Ribonuclease H from Prevotellaceae poses a problem of mixed chemistry. The site spans helices, strands and loops, where nonpolar side chains that favor burial lie among charged and polar groups that need partners when water is displaced.

Target sequence: MSQLVNPPTYRNDTVLPLPPEVRCPSWAVDAACSGNPGPMEYQCIDLQTGEQVFHFGPVMGTNNIGEFLAIVHALALMEKQGIKDKVIYSDSYNAILWVNKKRCKTTLVRNAGTEQLHQVIARAEHWLRTHKITTPIIKWETKKWGEIPADFGRK

Starting antibody Fv: VH: QVQLVQSGAEVKKPGASVKVSCKASGYTFTKYQMNWVRQAPRQGLEWMGMINPKGGGTRYAQKFKDRVTMTRDTSTSTVYMELSSLRSEDTAVYYCARHMRTYMGLQGFDYWGQGTLVTVSS VL: DIVMTQTPLSLSVTPGQPASISCRSSESLLTFFGLNNLYWYLHKPGQPPQLLIYLASNRYSGVPDRFSGSGSGTDFTLKISRVEAEDVGVYYCMQKDLPPYTFGGGTKVEIK

Co-folded model of the target and the binder:
């Protein structure tokens, strides 16, 4: 990532090199997809420890679906683990909007090859409707901070 | 072929430290998290923790958190587990074990090292 | 921590007869994806553990079809339809739903 005129000062209290504005403890999520639609995967990285918290895919999907599902997966896992002191970073404005609206506004064709993913989407939407979300979901500022650490580094 | 090759057996005194290595081959080292599991004599299996070799991030079982350190060297595709302040109850076979990856995520452990016996005796 | 309880502690089986091993978790292992994060391993003497079943019911590659896993939530079963001499060892269930990942206490299977 080093594209800045003045490279950012990194925190010295985390395993990952992070700008001081980045809140910790926190999880970062990101998705990758080769094509639209295509093989989609997503993951979650703990920004304080560097742990890969989860990974999903690849499955036939879209990047926007993956970004949405990654946020909901993190929310559901935090709830299950009783985590109340972390925030979630995503670099996807659309996914954050979809989570706030509790609806994944996908146009992905529903057929035998995408049916399982559509069922996962429905479970995620149901989870959002049945839980109070208190976890801050914060937009990652790629222009200021470089690529989100959960980035897949696709060439 | 996926292969995990561990360092040899060790004999230690109480209070010492041990560092066990696990060299991986046959796959992309940084794509798979590595776990450490041990088995004391006449005991079951006990998960100790894991390391993400991309970046070096770790999670430790609370029981070991103050005594265990896991590291990796991506240039040699090797993970290390160091256990300090050894006690006789730390006598065990220590295994590295790779996460299985499927399209539904990270699963259980599909490939295991051969095991490293660590004996702690005075 | 999620406690995994296996029964029986040991099992002595006539060759060719079925065997059944129970595993119960202190918390549900069913994820919001509808999958059970439960695994079965066989630990033969002198070898590292080997994966038999992942996600409660899926046989790992190369595992004979006489092994099957079933169950959901907190109750899980491993069945061996016809026990063979090579099946001797200690069977463990493991949950990978919440760290620390925990194993059952093991079930020793012997041939009588």
């Amino acid at each position: 990532m080093s594209q800045l005129v003045n490279p950012p000062t990194y925190r010295n209290d985390t395993v990952l090199p992070l700008p001081p504005e980045v809140r910790c403890p926190s999880w970062a999520v990101d998705a990758a997809c080769s094509g639209n639609p295509g093989p989609m995967e997503y993951q979650c990285i703990d920004l304080q420890t560097g742990e890969q918290v989860f990974h999903f895919g690849p499955v036939m999907g879209t990047n926007n679906i993956g970004e949405f599902l990654a946020i909901v997966h993190a929310l559901a896992l935090m709830e299950k683990q009783g985590i109340k002191d972390k925030v979630i970073y995503s670099d996807s404005y659309n996914a954050i909007l979809w989570v706030n609206k509790k609806r994944c506004k996908t146009t992905l064709v529903r057929n035998a090859g995408t049916e399982q993913l559509h069922q996962v989407i429905a479970r995620a939407e149901h989870w959002l409707r049945t839980h109070k979300i208190t976890t801050p979901i914060i937009k990652w500022e790629t222009k200021k901070w470089g690529e989100i650490p959960a980035d897949f580094g696709r060439k | 072929q996926v292969q995990l090759v561990q360092s040899g057996a060790e004999v230690k005194k109480p209070g010492a430290s041990v560092k066990v290595s696990c060299k991986a081959s046959g796959y992309t080292f940084t794509k798979y998290q590595m776990n450490w599991v041990r088995q004391a004599p006449r005991q079951g299996l006990e998960w100790m923790g894991m390391i993400n070799p991309k970046g070096g991030g770790t999670r430790y079982a609370q029981k070991f958190k103050d005594r265990v350190t896991m590291t990796r060297d991506t240039s040699t595709s090797t993970v290390y587990m160091e256990l300090s302040s050894l006690r006789s109850e730390d006598t065990a076979v220590y295994y590295c074990a790779r996460h299985m990856r499927t399209y539904m995520g990270l699963q259980g452990f599909d490939y295991w090292g051969q095991g490293t016996l660590v004996t702690v005796s005075s | 921590d999620i406690v995994m309880t296996q029964t029986p502690l040991s099992l002595s089986v006539t060759p060719g007869q079925p065997a059944s091993i129970s595993c119960r978790s202190s918390e549900s292992l069913l994820t919001f994806f509808g999958l059970n994060n439960l695994y079965w391993y066989l630990h033969k003497p002198g070898q590292p553990p080997q994966l038999l079943i992942y996600l409660a019911s899926n046989r790992y590659s190369g595992v004979p079809d006489r092994f099957s896993g079933s169950g959901s939530g907190t109750d899980f079963t491993l069945k061996i339809s016809r026990v063979e001499a090579e099946d001797v060892g200690v069977y463990y269930c493991m949950q990978k739903d919440l760290p620390p990942y925990t194993f059952g206490g093991g079930t020793k299977v012997e041939i009588k």

Every structure and binding outcome here is computed rather than measured. Numbering is sequential along each chain. Binder residues carry the label VH or VL, and unlabelled residues belong to the target. Each variant is compared with the working design, the best so far, which at first is the starting antibody.

Q: What is the verdict on L to F at VH position 106 with G to N at VL position 34: a help, a hindrance, or neither for binding?

A: A predicted hindrance. VH L106 in CDR-H3 grazes Q52 and H55, while VL G34 in CDR-L1 brushes R123. Both changes add bulk and may crowd the interface, but the variant has no reliable pose to confirm this.

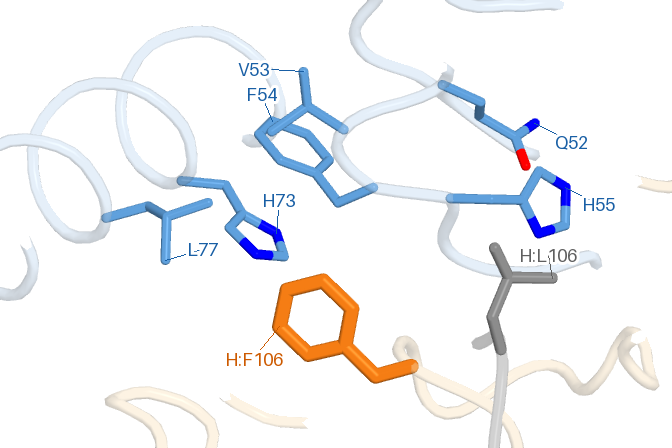
L to F at VH position 106 is shown near Q52 and H55, with the old side chain gray, the new one orange and target residues blue. Here and below, any dashes link polar atoms that lie close in one sampled model; a bond that most other predictions lack is treated as absent in the text.

Q: With Q to T at VH position 33 and F to V at VL position 33, would the antibody lose grip?

A: Yes, its predicted grip would loosen. VH Q33 rests against Q52 and hydrogen-bonds to its backbone, and VL F33 nestles among F56, H73 and V120. The shorter replacements may not reach these partners, though their placement is uncertain.

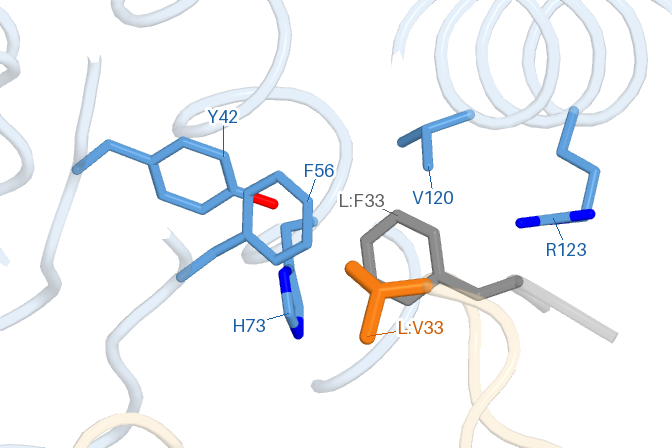
F to V at VL position 33 is shown with F56, H73 and V120.

Q: Is G to I at VH position 105, with S to Q at position 28, F to K at 32 and D to E at 97 in VL, an upgrade for binding?

A: No, it's a large predicted downgrade. VL F32 lies against helix residues H73, A76, R123 and A124, and VL D97 forms a salt bridge with K80. VH G105 skims H55, F56 and G57, and VL S28 skims K80. Lysine plausibly suits the phenylalanine's partly nonpolar patch poorly, but four changes and no dependable pose leave the cause open.

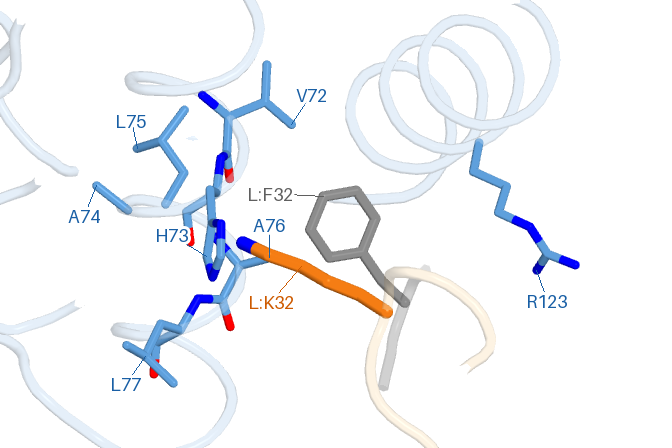
F to K at VL position 32 is shown near H73, A76 and R123, with the variant laid onto the earlier pose.

Q: Would M to I at position 34 and M to G at 104 in VH, plus L to V at 30 and N to I at 36 in VL, hurt the grip?

A: Yes, they are expected to weaken binding. VH M104 lightly touches F56 and Q116, whereas glycine grazes H55, F56 and G57. VL V30 turns a faint K80 contact into a backbone hydrogen bond, and VL F32 gains W127. VH 34 and VL 36 have no steady target contact either way. These contacts do not explain the loss.

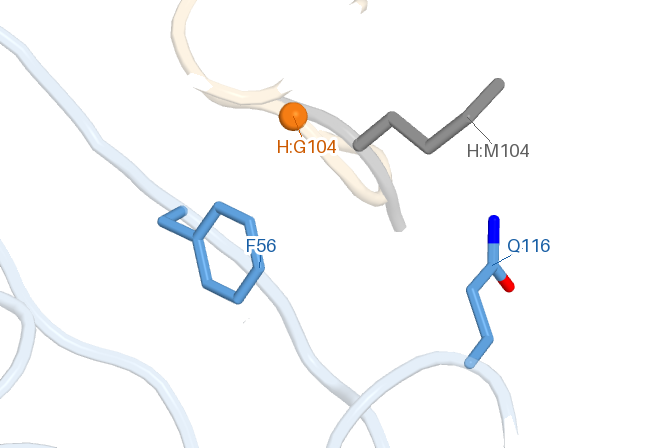
M to G at VH position 104 is shown with F56 and Q116.

Q: Is M to H at VH position 104 a help, a hindrance, or neither?

A: A hindrance, by prediction. The variant cannot be placed with confidence. Methionine's flexible, nonpolar chain may suit the space beside F56 and Q116 better than a polar ring does.

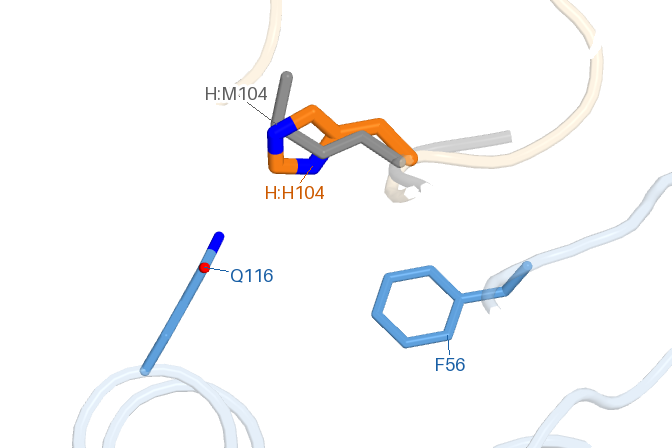
M to H at VH position 104 is shown with F56 and Q116.

Q: If Y to P at VH position 103 and F to H at VL position 33 were made, would the antibody lose grip?

A: No, its modelled grip would tighten. VL H33 keeps the ring's packing against F56, H73 and V120 and adds a hydrogen bond to Y42, which phenylalanine's side chain cannot supply. VH P103 preserves the backbone bond with G57 and leans on that residue instead of V59. The new bond, a proline-stiffened loop, or both may be responsible. Both changes enter the working design.

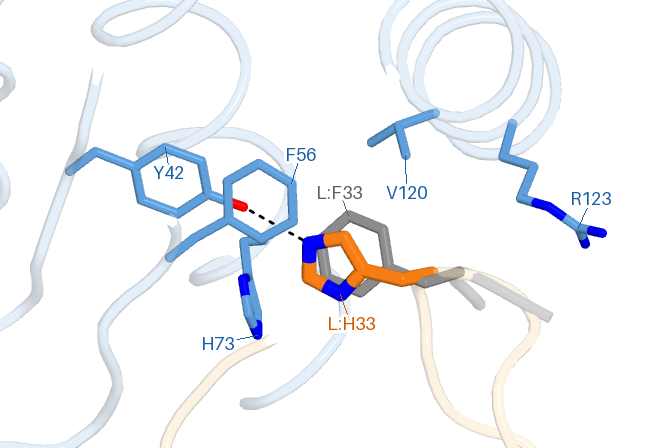
F to H at VL position 33 is shown with Y42, F56, H73 and V120.

Q: Is M to K at VH position 50 with H to W at VL position 33 an upgrade over the working design?

A: No, it's a predicted sideways move. VH K50 adds a salt bridge to the existing E51 contact. VL W33 keeps histidine's partners, reaches L69, and hydrogen-bonds to H73 and, through its backbone, R123. VL F32 also gains W127. The cost of stripping water from charged groups may offset these gains. Neither change is kept.

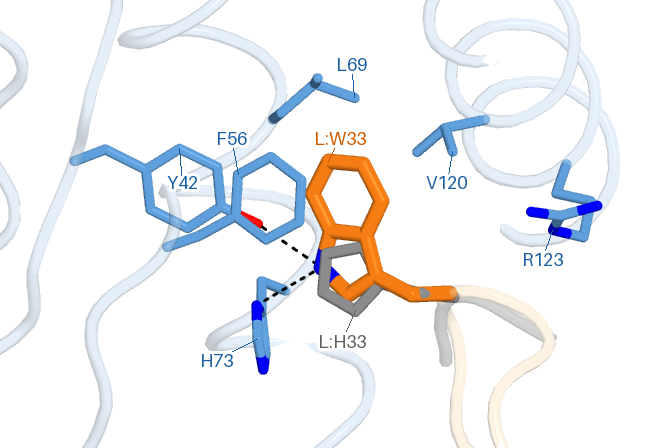
H to W at VL position 33 is shown with Y42, L69, H73 and R123.

Q: Would L to V at VL position 30 hurt the antibody's grip?

A: No, it is predicted to improve it. Both residues bond to K80 through their backbone, but with valine the backbone of VL F32 gains a hydrogen bond to R123. The shorter, beta-branched side chain may settle CDR-L1 more favorably. The change is kept, and its earlier appearance in a losing combination shows how grouped changes can mislead about any one member.

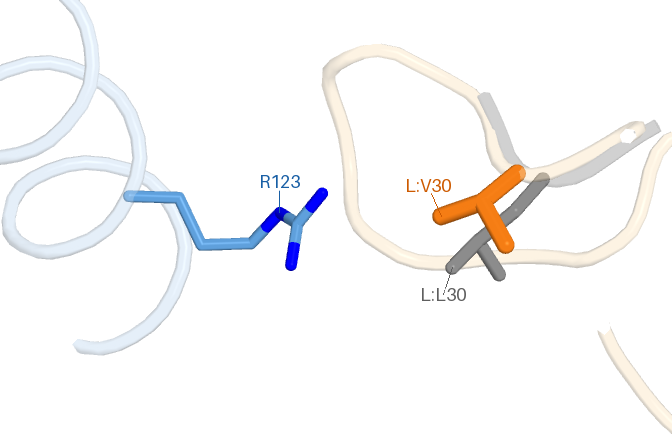
L to V at VL position 30 is shown with R123.

Q: What is the verdict on Q to L at VH position 33 with L to I at VL position 98: a help, a hindrance, or neither?

A: Neither, really, in the prediction. VL I98 meets K80 and Q81 as leucine does. VH L33 cannot make glutamine's hydrogen bond to Q52, and VH L106 loses its packing there, apparently at little net cost. The working design stands.

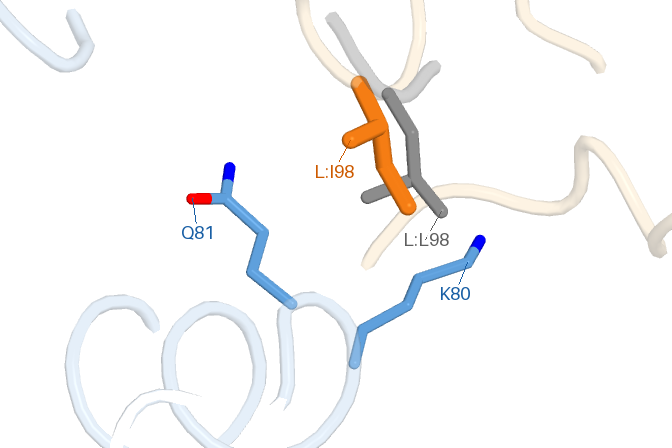
L to I at VL position 98 is shown with K80 and Q81.

Q: With G to L at VH position 55 and T to D at VL position 31, would the antibody lose grip?

A: No, its computed grip would tighten. VH G55 in CDR-H2 hardly reaches V15, whereas leucine settles against L16, I45 and G50. VL D31 retains the backbone bond to R123 and brings negative charge near that arginine. Nonpolar burial or charge attraction may outweigh the packing lost by VH M50 on E51, VH P103 on G57 and VH L106 on Q52. Both changes carry forward.

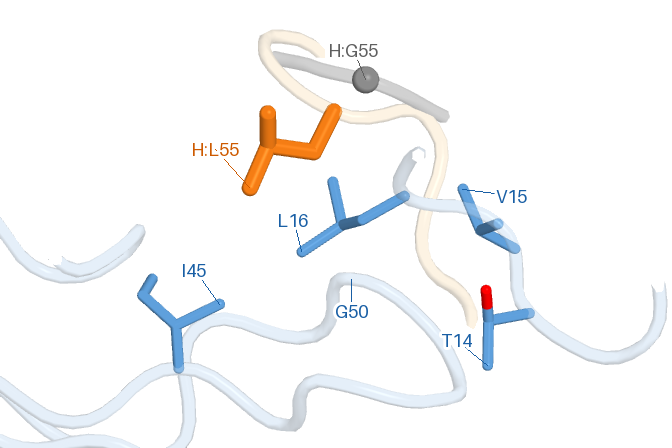
G to L at VH position 55 is shown with V15, L16, I45 and G50.

Q: Is L to V at VH position 106, with D to N at position 31, F to I at 32 and G to T at 34 in VL, an upgrade?

A: No, it's a predicted downgrade. VL 31 and 32 lose their backbone bonds to R123, and VL 34 its light touch there. VL I32 keeps A76 but trades V72, H73 and A124 for W127. VH V106 still meets H55, VH M50 regains E51, and VL L98 loses K80. Reduced contact between CDR-L1 and the helices is a likely cause, though no change is isolated.

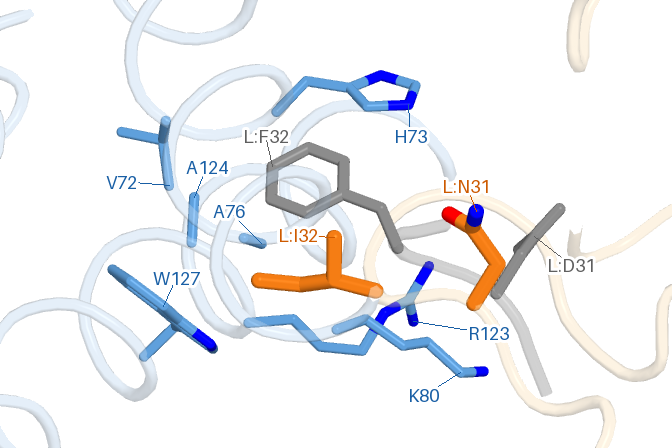
F to I at VL position 32 and D to N at VL position 31 are shown with A76, R123 and W127.

Q: Would L to S at VH position 106 hurt the grip?

A: No, binding is expected to hold steady. Leucine's packing against H55 gives way to glancing contact with Q52 and H55, suggesting that this side chain contributes little in this pose. The working design keeps leucine.

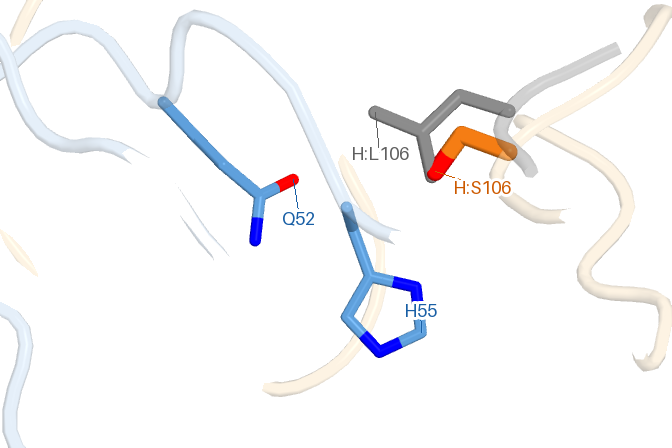
L to S at VH position 106 is shown with Q52 and H55.

Q: Is N to S at VH position 52 with F to L at VL position 32 a help, a hindrance, or neither?

A: Neither, as modelled. VH S52 bonds to the backbone of Q52 instead of G50 and touches E51. VL L32 keeps V72 and H73 and gains W127, giving up A76, A124 and the R123 bond. VL D97 gains packing on K80, while VH L55 loses I45. The exchanges seem to balance, and neither change is adopted.

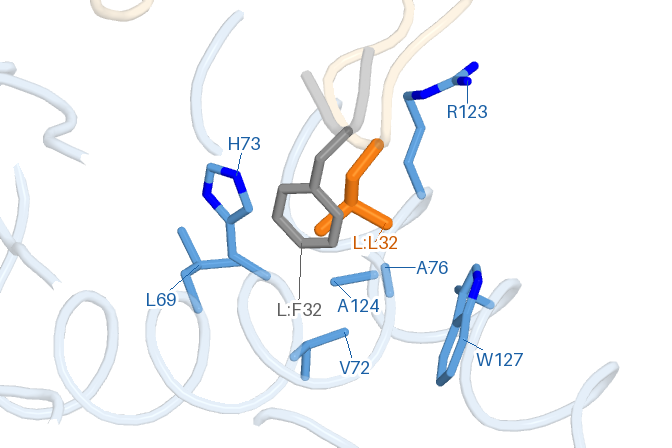
F to L at VL position 32 is shown with V72, H73, A76 and W127.

Q: If Q to T at VH position 33 and L to H at VL position 98 were made, would the antibody lose grip?

A: Yes, its predicted grip would loosen. VH T33 loses the bond to the Q52 backbone, and VL H98 keeps Q81 but leaves K80. VH M50 regains E51, and VH L55 loses G50. The variant with VH L33 loses the same Q52 bond without net harm, so poorer packing along K80's hydrocarbon stem may matter more, although threonine could carry its own cost.

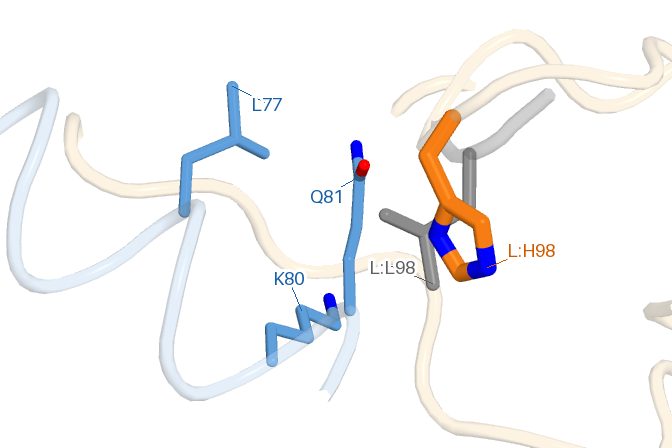
L to H at VL position 98 is shown with L77, K80 and Q81.

Q: Are G to K at position 57 and R to S at 59 in VH, plus N to S at 37 and P to A at 99 in VL, an upgrade?

A: Yes, they're a predicted upgrade, and the pose shifts. VH K57 lies against I45, where glycine only skims T49, G50 and E51. VH S59 gives up arginine's salt bridge to E51, but framework residue VH K65 takes it over, and VH T58 pairs backbones with Q52. VH L55 moves from L16 and I45 to F152, and VH N52 loses its G50 bond. VL 37 remains without steady contact, and VL 99 stops brushing Q81. The benefit may come from the rearrangement as a whole. All four changes are kept.

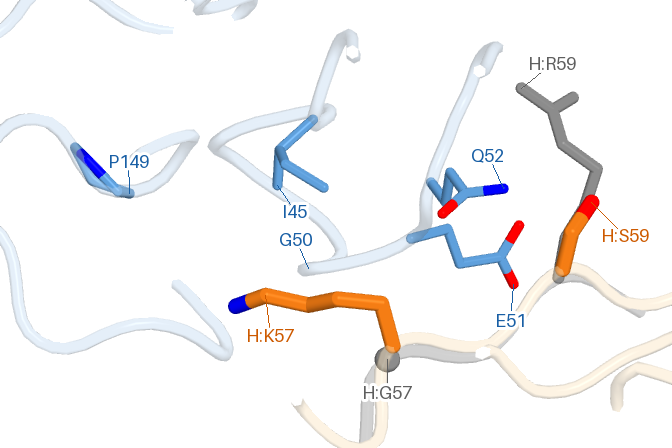
G to K at VH position 57 and R to S at VH position 59 are shown with I45, E51 and Q52, with the old binder laid onto the new pose.

Q: Would G to T at VH position 105 hurt the grip?

A: Yes, it would greatly weaken predicted binding. VH G105 makes a backbone-to-backbone hydrogen bond with P58. Threonine presses against F56 instead, while VH L106 loses its backbone bond with G57 and VH M104 loses V59. Glycine probably permits a close approach or loop shape that a branched side chain prevents.

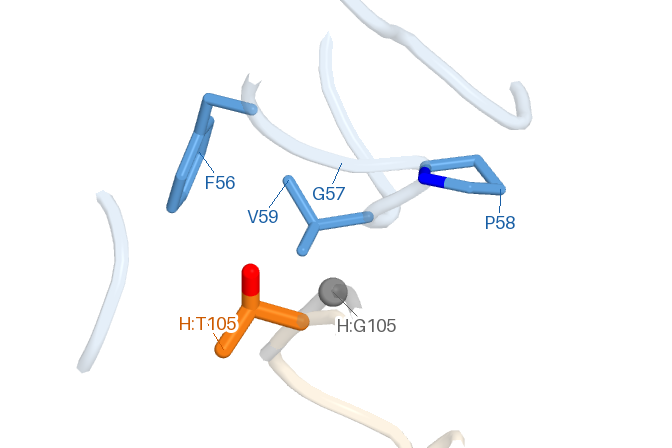
G to T at VH position 105 is shown with F56, G57, P58 and V59.

The best design overall is the working design that includes VH K57 and VH S59, and its predicted binding is far better than the starting antibody's. It also carries L55 and P103 in VH, and V30, D31, H33, S37 and A99 in VL.

Final sequences: VH: QVQLVQSGAEVKKPGASVKVSCKASGYTFTKYQMNWVRQAPRQGLEWMGMINPKLGKTSYAQKFKDRVTMTRDTSTSTVYMELSSLRSEDTAVYYCARHMRTPMGLQGFDYWGQGTLVTVSS VL: DIVMTQTPLSLSVTPGQPASISCRSSESLVDFHGLNSLYWYLHKPGQPPQLLIYLASNRYSGVPDRFSGSGSGTDFTLKISRVEAEDVGVYYCMQKDLAPYTFGGGTKVEIK

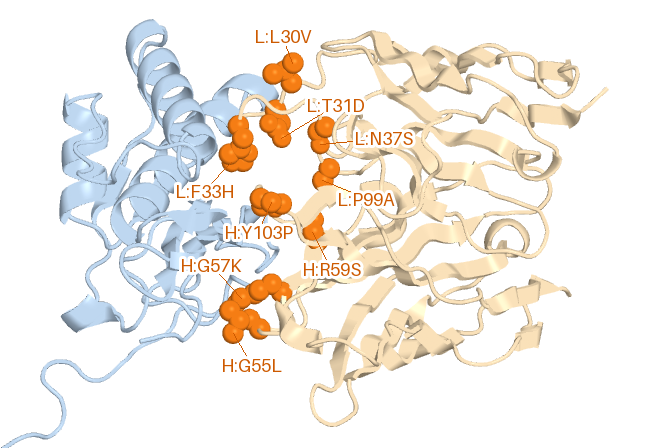
The whole final complex is shown with the target pale blue, the binder pale orange and side chains that differ from the start as orange spheres.

On the target's helices, the predictions favor a closely fitted CDR-L1. VL 32 suits a large nonpolar side chain against V72, H73, A76 and A124, with phenylalanine retained and leucine tolerated in one pairing. VL 33 suits a ring that covers F56 and V120 while hydrogen-bonding to Y42. Valine is favored at VL 30, the backbones of VL D31 and VL F32 engage R123, and the acid of VL D97 pairs with K80.

Along the strands and loops, the predictions favor backbone pairing: VH G105 with P58, VH L106 with G57 and VH T58 with Q52. Side chains with long hydrocarbon portions pack around these bonds, with VH L55 on F152, VH K57 on I45, VH R101 on P58 and VH M104 on V59 and Q116, while VH K65 supplies a positive charge for E51.

The clearest things to avoid are a branched side chain at VH 105 and histidine at VH 104. Lysine or isoleucine at VL 32, valine at VL 33, histidine at VL 98 and threonine at VH 33 are suspect, though seen only in combinations. Extra contacts alone do not guarantee better predicted binding, and the favored designs keep CDR-H3 and CDR-L1 bonded to the target through their backbones.